# A nanobody against polyphosphate kinase from Roseovarius

The target is polyphosphate kinase from Roseovarius; the sequence may be one domain of it.

Target sequence: MWRCLTFLCGLIVAPAAQAHPHVFVDVTLTLETDAEGRVDGVEVTWVYDPLFTMLVLSDRGLDSDADLSLTDDEKAALLGFDLQDWPEGFDGALFAYDEDGAVTLGPAEALSVGMRDGALVTRHRRPVAALEIGAGEVLRLEPYDPYYYAALSLVQMDGLPEGCAARIVPPDKEAADARVAEMGNSDDEMFFEEAKVGVHYAFSAEVTCVGS

Starting binder, a nanobody, numbered sequentially along the chain shown: DVQLVESGGGLVQAGGSLRVSCAASGRTFNIEVTGWFRQAPGKEREFVAAIIISNGKTYYADSVKGRFTISRDSAKNTVYLQMNSLKPEDTAVYYCAALRFIDPASGSIRSYKHYWGQGTQVTVSS

The two are predicted to dock like this:
Amino acid sequence: MWRCLTFLCGLIVAPAAQAHPHVFVDVTLTLETDAEGRVDGVEVTWVYDPLFTMLVLSDRGLDSDADLSLTDDEKAALLGFDLQDWPEGFDGALFAYDEDGAVTLGPAEALSVGMRDGALVTRHRRPVAALEIGAGEVLRLEPYDPYYYAALSLVQMDGLPEGCAARIVPPDKEAADARVAEMGNSDDEMFFEEAKVGVHYAFSAEVTCVGS
Amino acid sequence: DVQLVESGGGLVQAGGSLRVSCAASGRTFNIEVTGWFRQAPGKEREFVAAIIISNGKTYYADSVKGRFTISRDSAKNTVYLQMNSLKPEDTAVYYCAALRFIDPASGSIRSYKHYWGQGTQVTVSS
């Protein structure tokens, strides 16, 4: 009895190499276009997981009656809270590419804070130098945290220019976990910071447009 | 680091009650919120209840409000979920989760880490 329990406990302790995200965020990206149909901005909606939501509200003395709703004054107190003190390389956890390579996203502008079904929801805007998506070209948007402290899931694309469509490509999590396992120190938080493994867990939005 | 162990699951008749526990061990001093999630076969994991450790503030999913009560015993580093008026649709694996403060930098989503327990089965027979 004791030997079997000890053996099973030892087997349970054997580690599997896995990434360890700390916070979970659902992402919606909304493209903005100018009068010529060129993309000139991206609105980013972050929907935070329940535990993080409740902690943010509690830490800031908000929602004192615990009904997961905010007054207009409480929303104003939160505006932009998630846009400050970004670490090097975080870059708002959004990376964009076109035919010429990386597309620079401008500084974040806070738009709103609210609650939806008990989740904290923030919106901000990233300006983009006006960009035309030509026939046969792809604009690729990847929301991810390079250090994988936050697990971002792209759940929706909105605001597509006329004649354009988006395809959301989820990560291959099994392949990402296998790649991290090959690196060795998968349970060490310092390892994840140094290896920048978050790209392997990224969703990708591929925006294509038909020529007219 | 932090380990969470659930206990108290089992089989219970509809209309009955059950109490599940989540015991935390390891570096527990920076746990900020502890909560319960559940997952029924073929469904996504869903939020059930949470308690803020520093002030005792509690939150409940609409589907369990008025029937479930979350509480804590800080001396034992244990959080309880008292489940009353149980229904067959409450049948699920119940997971304990905790969010621990990692870095004192204010306002950053990178300041926290989630921990999950192994889960405990709750089965409500009709």

All structures and binding outcomes here come from a structure prediction model; none has been measured in an assay.

## First and second loops, facing the target's 50s helix

Step 1 is the swap Gly35 to Leu, in the binder's first loop (CDR1). It ranks far lower than the starting design, which stays the running best. Gly35 has only marginal contact with the target's Leu51. With leucine there, the model settles on no placement it trusts, so there are no new contacts to read. A likely reason is size: glycine has no side chain, and leucine needs room that this spot may not have.

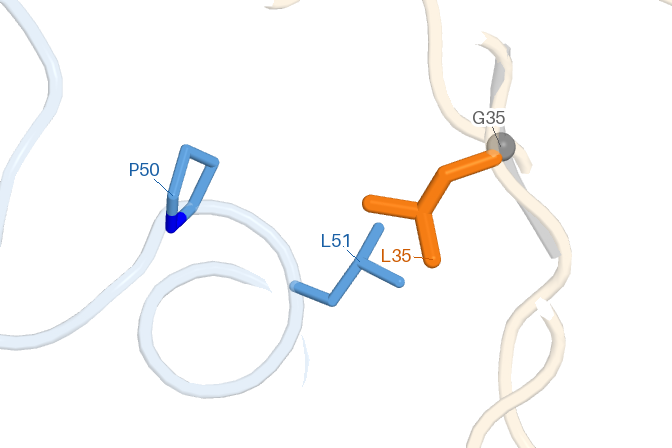
Gly35 to Leu laid onto the earlier design's pose, with the old side chain gray, the new one orange, and target residues Pro50 and Leu51 blue. These views use one predicted model apiece and draw its polar contacts as dashes; a bond that most other predictions lack is treated as absent in the text.

Step 2 moves to the second loop (CDR2) with Lys57 to Arg. The prediction hardly changes, and the running best is kept. The lysine side chain hydrogen-bonds to the backbone of target residues Leu62 and Asp63 and lies against Ser64 and Ala66. Arginine does all of this too, which fits a trade of one long, positively charged side chain for another. The pose shifts a little, and the binder's His114 loses its hydrogen bond to the target's Asp49.

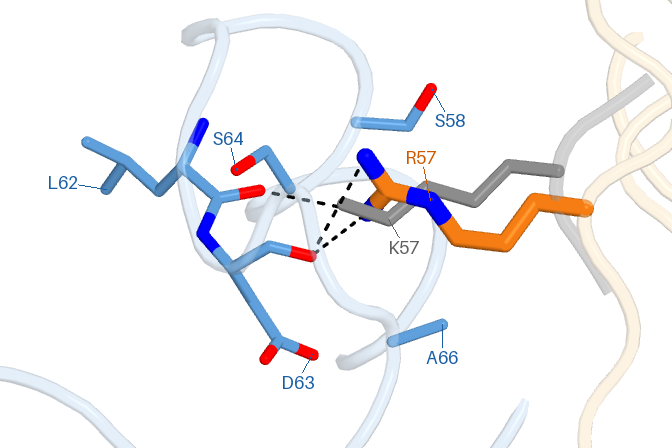
Lys57 to Arg, near target residues Ser58, Leu62, Asp63, Ser64 and Ala66.

Step 3 is Tyr59 to Pro, also in CDR2. This is a poorer predicted binder, so the swap is dropped. Tyr59 rests on the target's Met54, Ala66 and Leu68; proline keeps only Met54. The pose shifts as well: Phe37 no longer touches Pro50 and Asn55 loses its hydrogen bond to Ser58, while Ser54 gains one to that same serine. Proline's small, rigid ring may suit this stretch of loop badly, though the wider shift makes the cause hard to pin down.

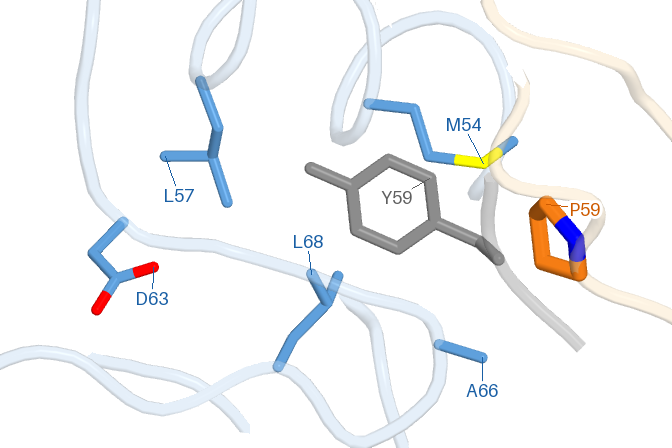
Tyr59 to Pro, near target residues Met54, Leu57, Asp63, Ala66 and Leu68.

Step 4 returns to CDR1 with Glu32 to Leu. It comes out level with the running best, which stands. Glu32 touches the target's Leu55 but sits close to Asp59, which carries the same negative charge. Leucine keeps the contact with Leu55 and removes the clash of charges. That might be expected to help, yet the prediction barely responds, and the contacts do not show why.

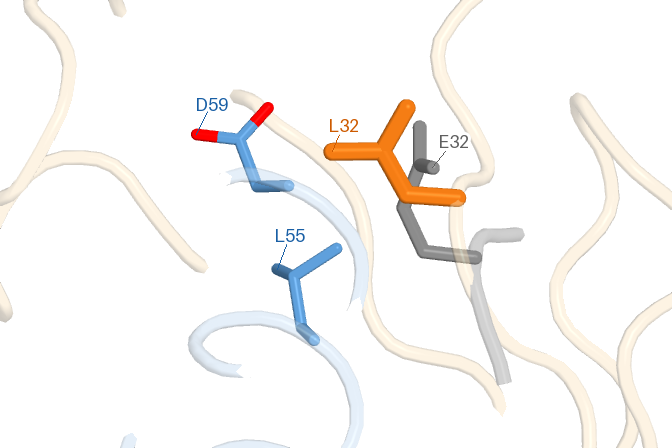
Glu32 to Leu, near target residues Leu55 and Asp59.

## The third loop's tip and the second loop's edge

Step 5 is Gly107 to Tyr, in the long third loop (CDR3). The ranking stays about where it was, and the swap is not carried forward. Glycine scarcely meets the target's Arg60 and Phe81. Tyrosine lies against Asp59 and Arg60, and its side chain hydrogen-bonds to the backbone of Asp59. In the shifted pose the binder's Arg110 also gains a salt bridge with Glu193, while Lys57 loses its hydrogen bond to the backbone of Leu62. The added contacts do not turn into a better prediction, perhaps because the shift costs something elsewhere.

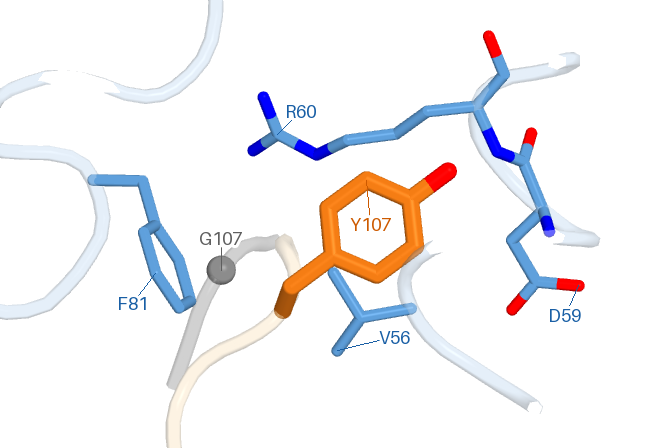
Gly107 to Tyr, near target residues Val56, Asp59, Arg60 and Phe81.

Step 6 tries Tyr59 to Leu. Again there is no meaningful difference, and the running best keeps its tyrosine. Leucine gives up Ala66 and Leu68, holds Met54 and adds Pro50. Around it, Val33 gains Leu55 and Phe101 gains Asp59, but Asn55 loses its hydrogen bond to Ser58. A greasy side chain still covers Met54, which may be why little is lost.

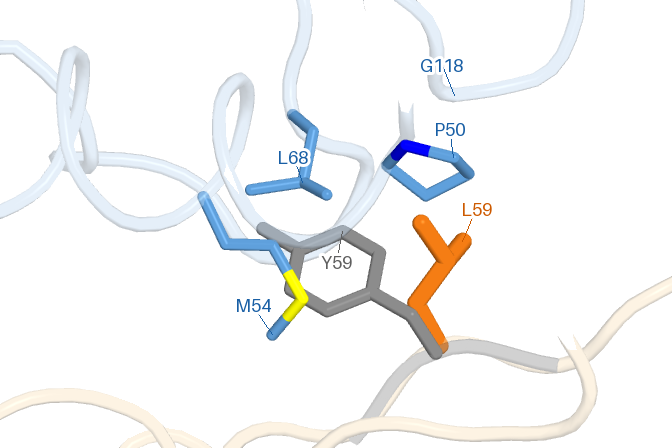
Tyr59 to Leu, with the old binder laid onto the new pose, near target residues Pro50, Met54, Leu68 and Gly118.

## The end of the third loop, beside His22

Step 7 is His114 to Ile, near the end of CDR3. It ranks far higher and becomes the running best. The histidine is rich in polar contacts: its backbone pairs with the backbone of the target's His22, its side chain hydrogen-bonds to that same backbone and to Asp49, and it touches Phe24. Isoleucine keeps a backbone hydrogen bond to His22 and packs against that residue. A plausible reading is that a greasy side chain is easier to bury here than a polar one. The pose also shifts, with Tyr112 gaining a backbone hydrogen bond to Tyr149, so the local contacts may not be the whole story.

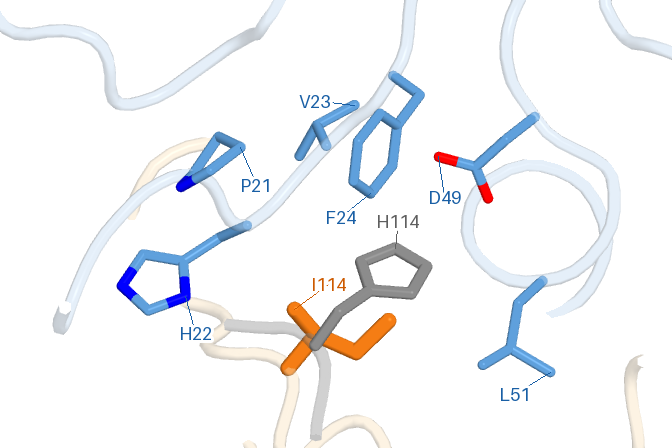
His114 to Ile, near target residues Pro21, His22, Val23, Phe24, Asp49 and Leu51.

Step 8, built on that isoleucine, is Lys113 to Ser. It falls behind in the prediction and is set aside. In the running best, Lys113 lies against the target's His22 and Glu189 and forms a salt bridge with Glu189. Serine is left with only slight contact with either. Being short and uncharged, it cannot replace the salt bridge, which probably explains at least part of the drop.

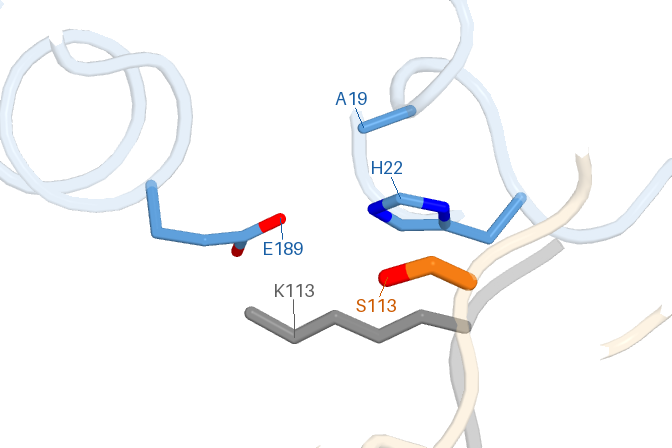
Lys113 to Ser, near target residues Ala19, His22 and Glu189.

Step 9 is Ile109 to Arg, also in CDR3. The result is a poorer predicted binder, and isoleucine stays. Ile109 packs against the target's Phe52, and its backbone hydrogen-bonds to Tyr149. Arginine keeps that backbone bond, touches Tyr149 and reaches the backbone of Asp85 with its side chain, but it leaves Phe52, and neighboring Arg110 loses Pro87. Putting a charge where a greasy side chain met an aromatic ring is the likely cost.

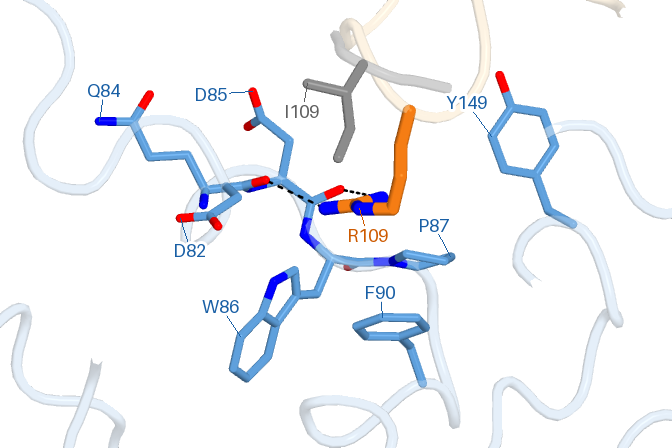
Ile109 to Arg, near target residues Asp82, Gln84, Asp85, Trp86, Pro87, Phe90 and Tyr149.

Step 10 is Ser111 to Ile. It ranks lower, and the running best is unchanged. Both side chains only graze the target's Tyr149, and no other contact changes. The contacts do not explain this result.

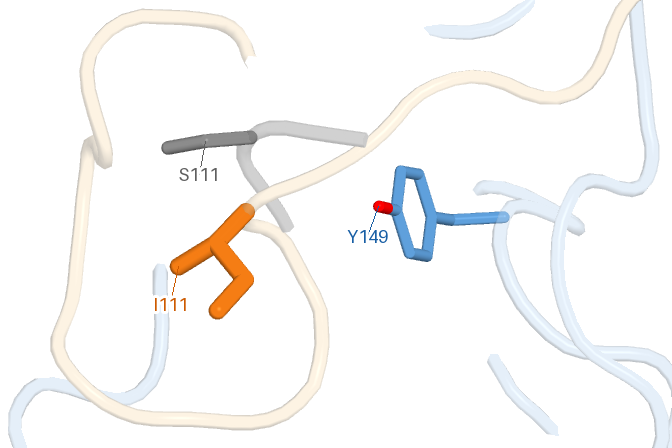
Ser111 to Ile, near target residue Tyr149.

Step 11 comes back to position 113 with Lys113 to Pro. The swap ranks far behind the running best and goes no further. The model finds no placement it trusts, so the fate of the contacts with His22 and Glu189 cannot be read. Proline has no charge to offer Glu189, and its ring also stiffens the backbone; either could contribute.

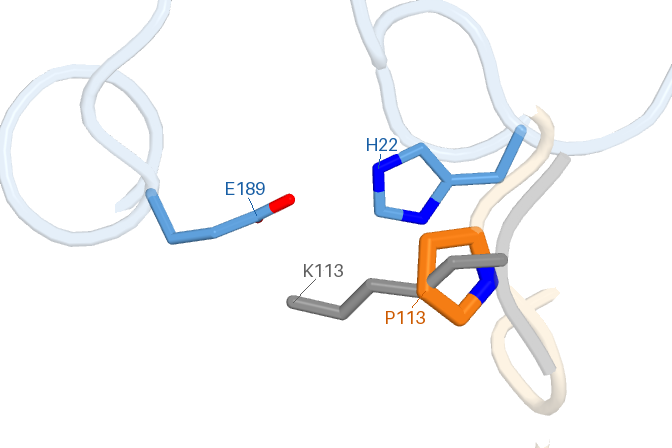
Lys113 to Pro, near target residues His22 and Glu189.

Step 12 is Arg110 to Leu. It comes out behind, so arginine is retained. Arg110 lies against the target's Pro87 and Tyr149 and makes a salt bridge with Asp145. Leucine keeps both packing contacts and adds a backbone hydrogen bond to Tyr149, but it has no charge for Asp145. That missing charge is the simplest explanation.

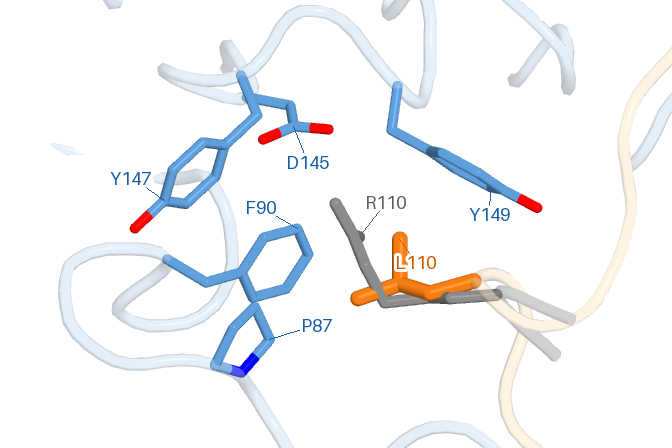
Arg110 to Leu, near target residues Pro87, Phe90, Asp145, Tyr147 and Tyr149.

## The second loop's edge and the positions close to Leu51

Step 13 is Tyr59 to Lys. It is a better predicted binder and becomes the running best, now with Lys59 and Ile114. Lysine gives up Ala66 and Leu68 but stays on Met54, and its side chain hydrogen-bonds to the backbone of Gly118. Elsewhere Phe47 gains Leu51 and Ile109 gains Tyr48, while Arg110 trades its salt bridge with Asp145 for a backbone hydrogen bond to Tyr149. Lysine may suit this edge because it is long enough to touch Met54 and still offer a polar end to the target.

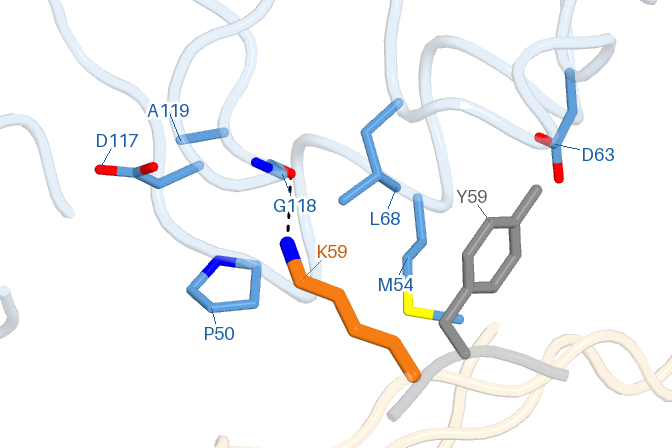
Tyr59 to Lys, near target residues Pro50, Met54, Asp63, Leu68, Asp117, Gly118 and Ala119.

Step 14 is Gly35 to Pro. It ranks far lower, and the glycine remains. Proline does pack against the target's Leu51, and in the shifted pose Glu32 gains a hydrogen bond to Ser58, though Phe47 loses Pro50. These contacts alone do not account for so large a drop. As with leucine at this position, added bulk may be the problem, and proline is rigid besides.

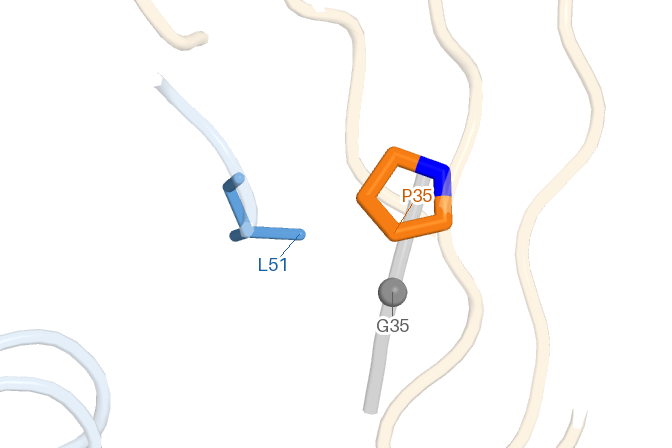
Gly35 to Pro, near target residue Leu51.

Step 15 is Ala50 to Leu, in CDR2. It too lands far behind, and the running best stands. Alanine sits on the target's Met54; leucine covers Pro50, Leu51 and Met54. In exchange, Val33 loses Met54 and Phe47 loses Leu51. The larger side chain probably crowds its neighbors, so its own extra contacts bring no benefit.

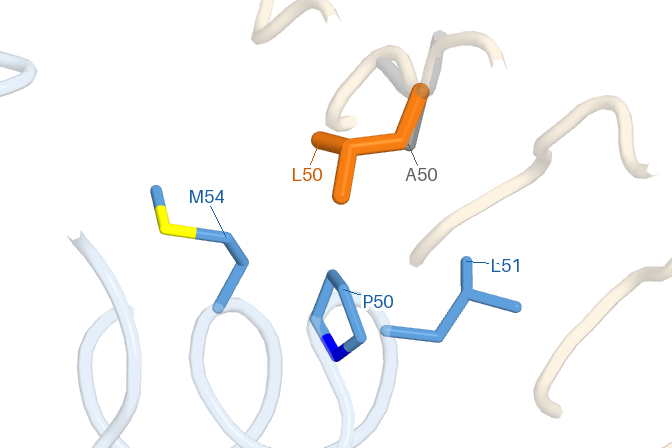
Ala50 to Leu, near target residues Pro50, Leu51 and Met54.

## The third loop between the helix and the strands

Step 16 is Tyr112 to His. It ranks higher and is carried forward, joining Lys59 and Ile114 in the running best. Tyr112 packs against the target's Phe52 and Leu55 and hydrogen-bonds to Asp59. Histidine keeps both packing contacts, adds His22, and hydrogen-bonds to the backbone of His22 through its side chain and to Tyr149 through its own backbone. Nearby, Glu32 now hydrogen-bonds to Ser58, and Phe101 reaches Leu55 and Asp59. A smaller ring that is still aromatic and polar seems to fit well between these surfaces.

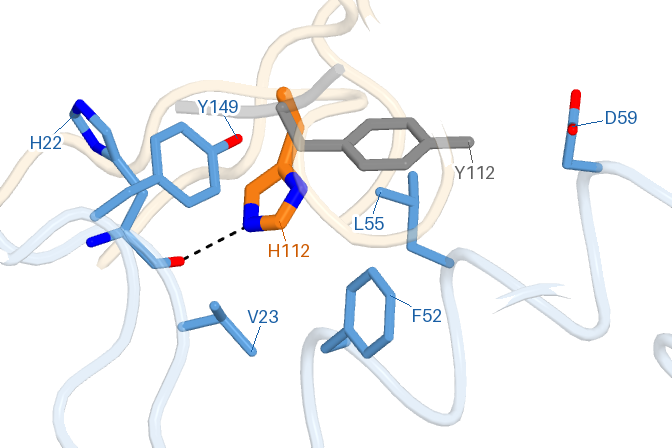
Tyr112 to His, near target residues His22, Val23, Phe52, Leu55, Asp59 and Tyr149.

Step 17 is Ile114 to Gln. The prediction drops a long way, and isoleucine stays. Glutamine keeps the backbone hydrogen bond to His22, adds one from its side chain to the backbone of His22, and touches Phe24 and Leu51 as well. But the pose shifts, and Glu32 loses Ser58, Lys57 its salt bridge with Asp63, and Phe101 its contact with Leu55. A polar side chain again appears to be a poor choice here, even with more contacts of its own.

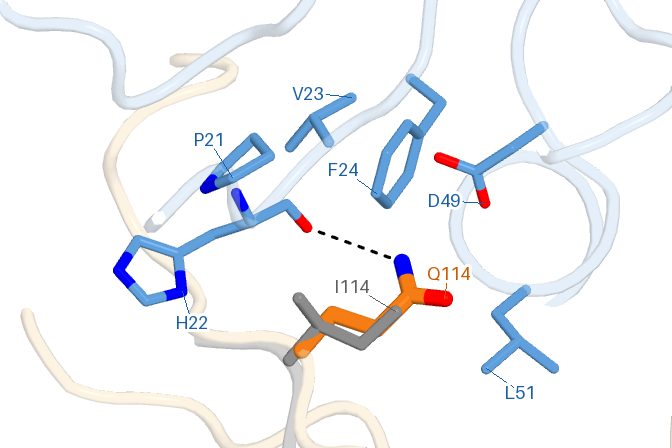
Ile114 to Gln, near target residues Pro21, His22, Val23, Phe24, Asp49 and Leu51.

Step 18 is Ile109 to Trp. It is practically tied with the running best and is not adopted. Isoleucine touches Tyr48 and Phe52. Tryptophan leaves Phe52 but spreads over Trp46, Tyr48, Phe90, Ala93, Asp145, Ala150 and Leu152, and hydrogen-bonds to Tyr48. It keeps the position greasy, yet its much wider contact brings no predicted gain.

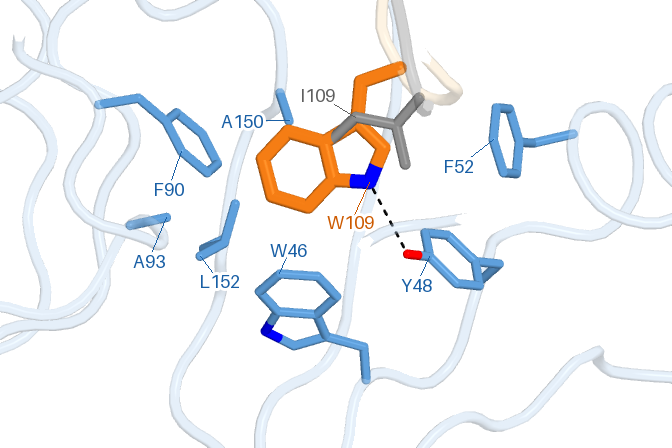
Ile109 to Trp, near target residues Trp46, Tyr48, Phe52, Phe90, Ala93, Ala150 and Leu152.

## The best design

The overall best is the running best from step 16, with Lys59, His112 and Ile114. It ranks far higher than the starting design, and the model is confident in its predicted interface.

Best design: DVQLVESGGGLVQAGGSLRVSCAASGRTFNIEVTGWFRQAPGKEREFVAAIIISNGKTKYADSVKGRFTISRDSAKNTVYLQMNSLKPEDTAVYYCAALRFIDPASGSIRSHKIYWGQGTQVTVSS

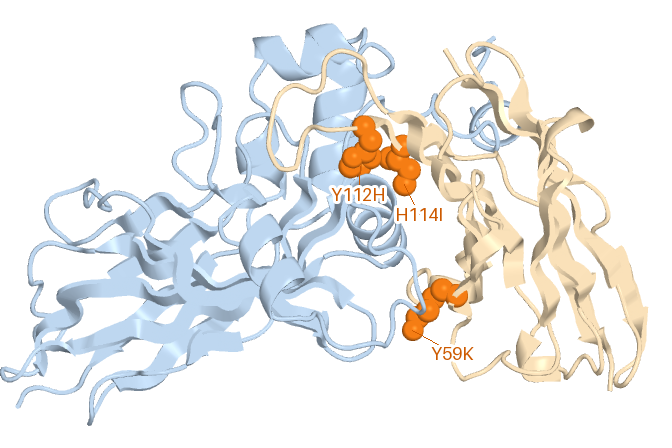
The whole complex, with the target pale blue, the binder pale orange, and the side chains that differ from the start, at 59, 112 and 114, as orange spheres.

## What this target wants from a binder

The predictions favor a binder that covers the greasy face of the target's 50s helix while its third loop runs alongside His22 and Tyr149.

Position 114 carries the most weight among those tried. It favors a greasy side chain beside His22; histidine and glutamine both rank far lower, despite making more polar contacts. Position 112 favors histidine over tyrosine, in reach of His22, Phe52 and Leu55.

Positive charge is favored at 113, near Glu189, and at 110, near Asp145 and Glu193. The exact partner at 110 seems less important, since its salt bridge with Asp145 disappears in a step that improves the ranking. At 57, lysine and arginine serve about equally well.

Position 59 favors lysine, does about equally well with tyrosine or leucine, and does worse with proline. Position 109 favors a greasy side chain, whether isoleucine or tryptophan, over arginine.

The predictions speak against bulk at 35 and 50, where glycine and alanine do best, and against proline at every position where it is tried: 35, 59 and 113. Ser111 is also best left alone, for reasons the contacts do not reveal.

The broader lesson is that more contacts do not guarantee a better prediction. Leucine at 50, glutamine at 114 and tryptophan at 109 all touch more of the target, and none ranks higher.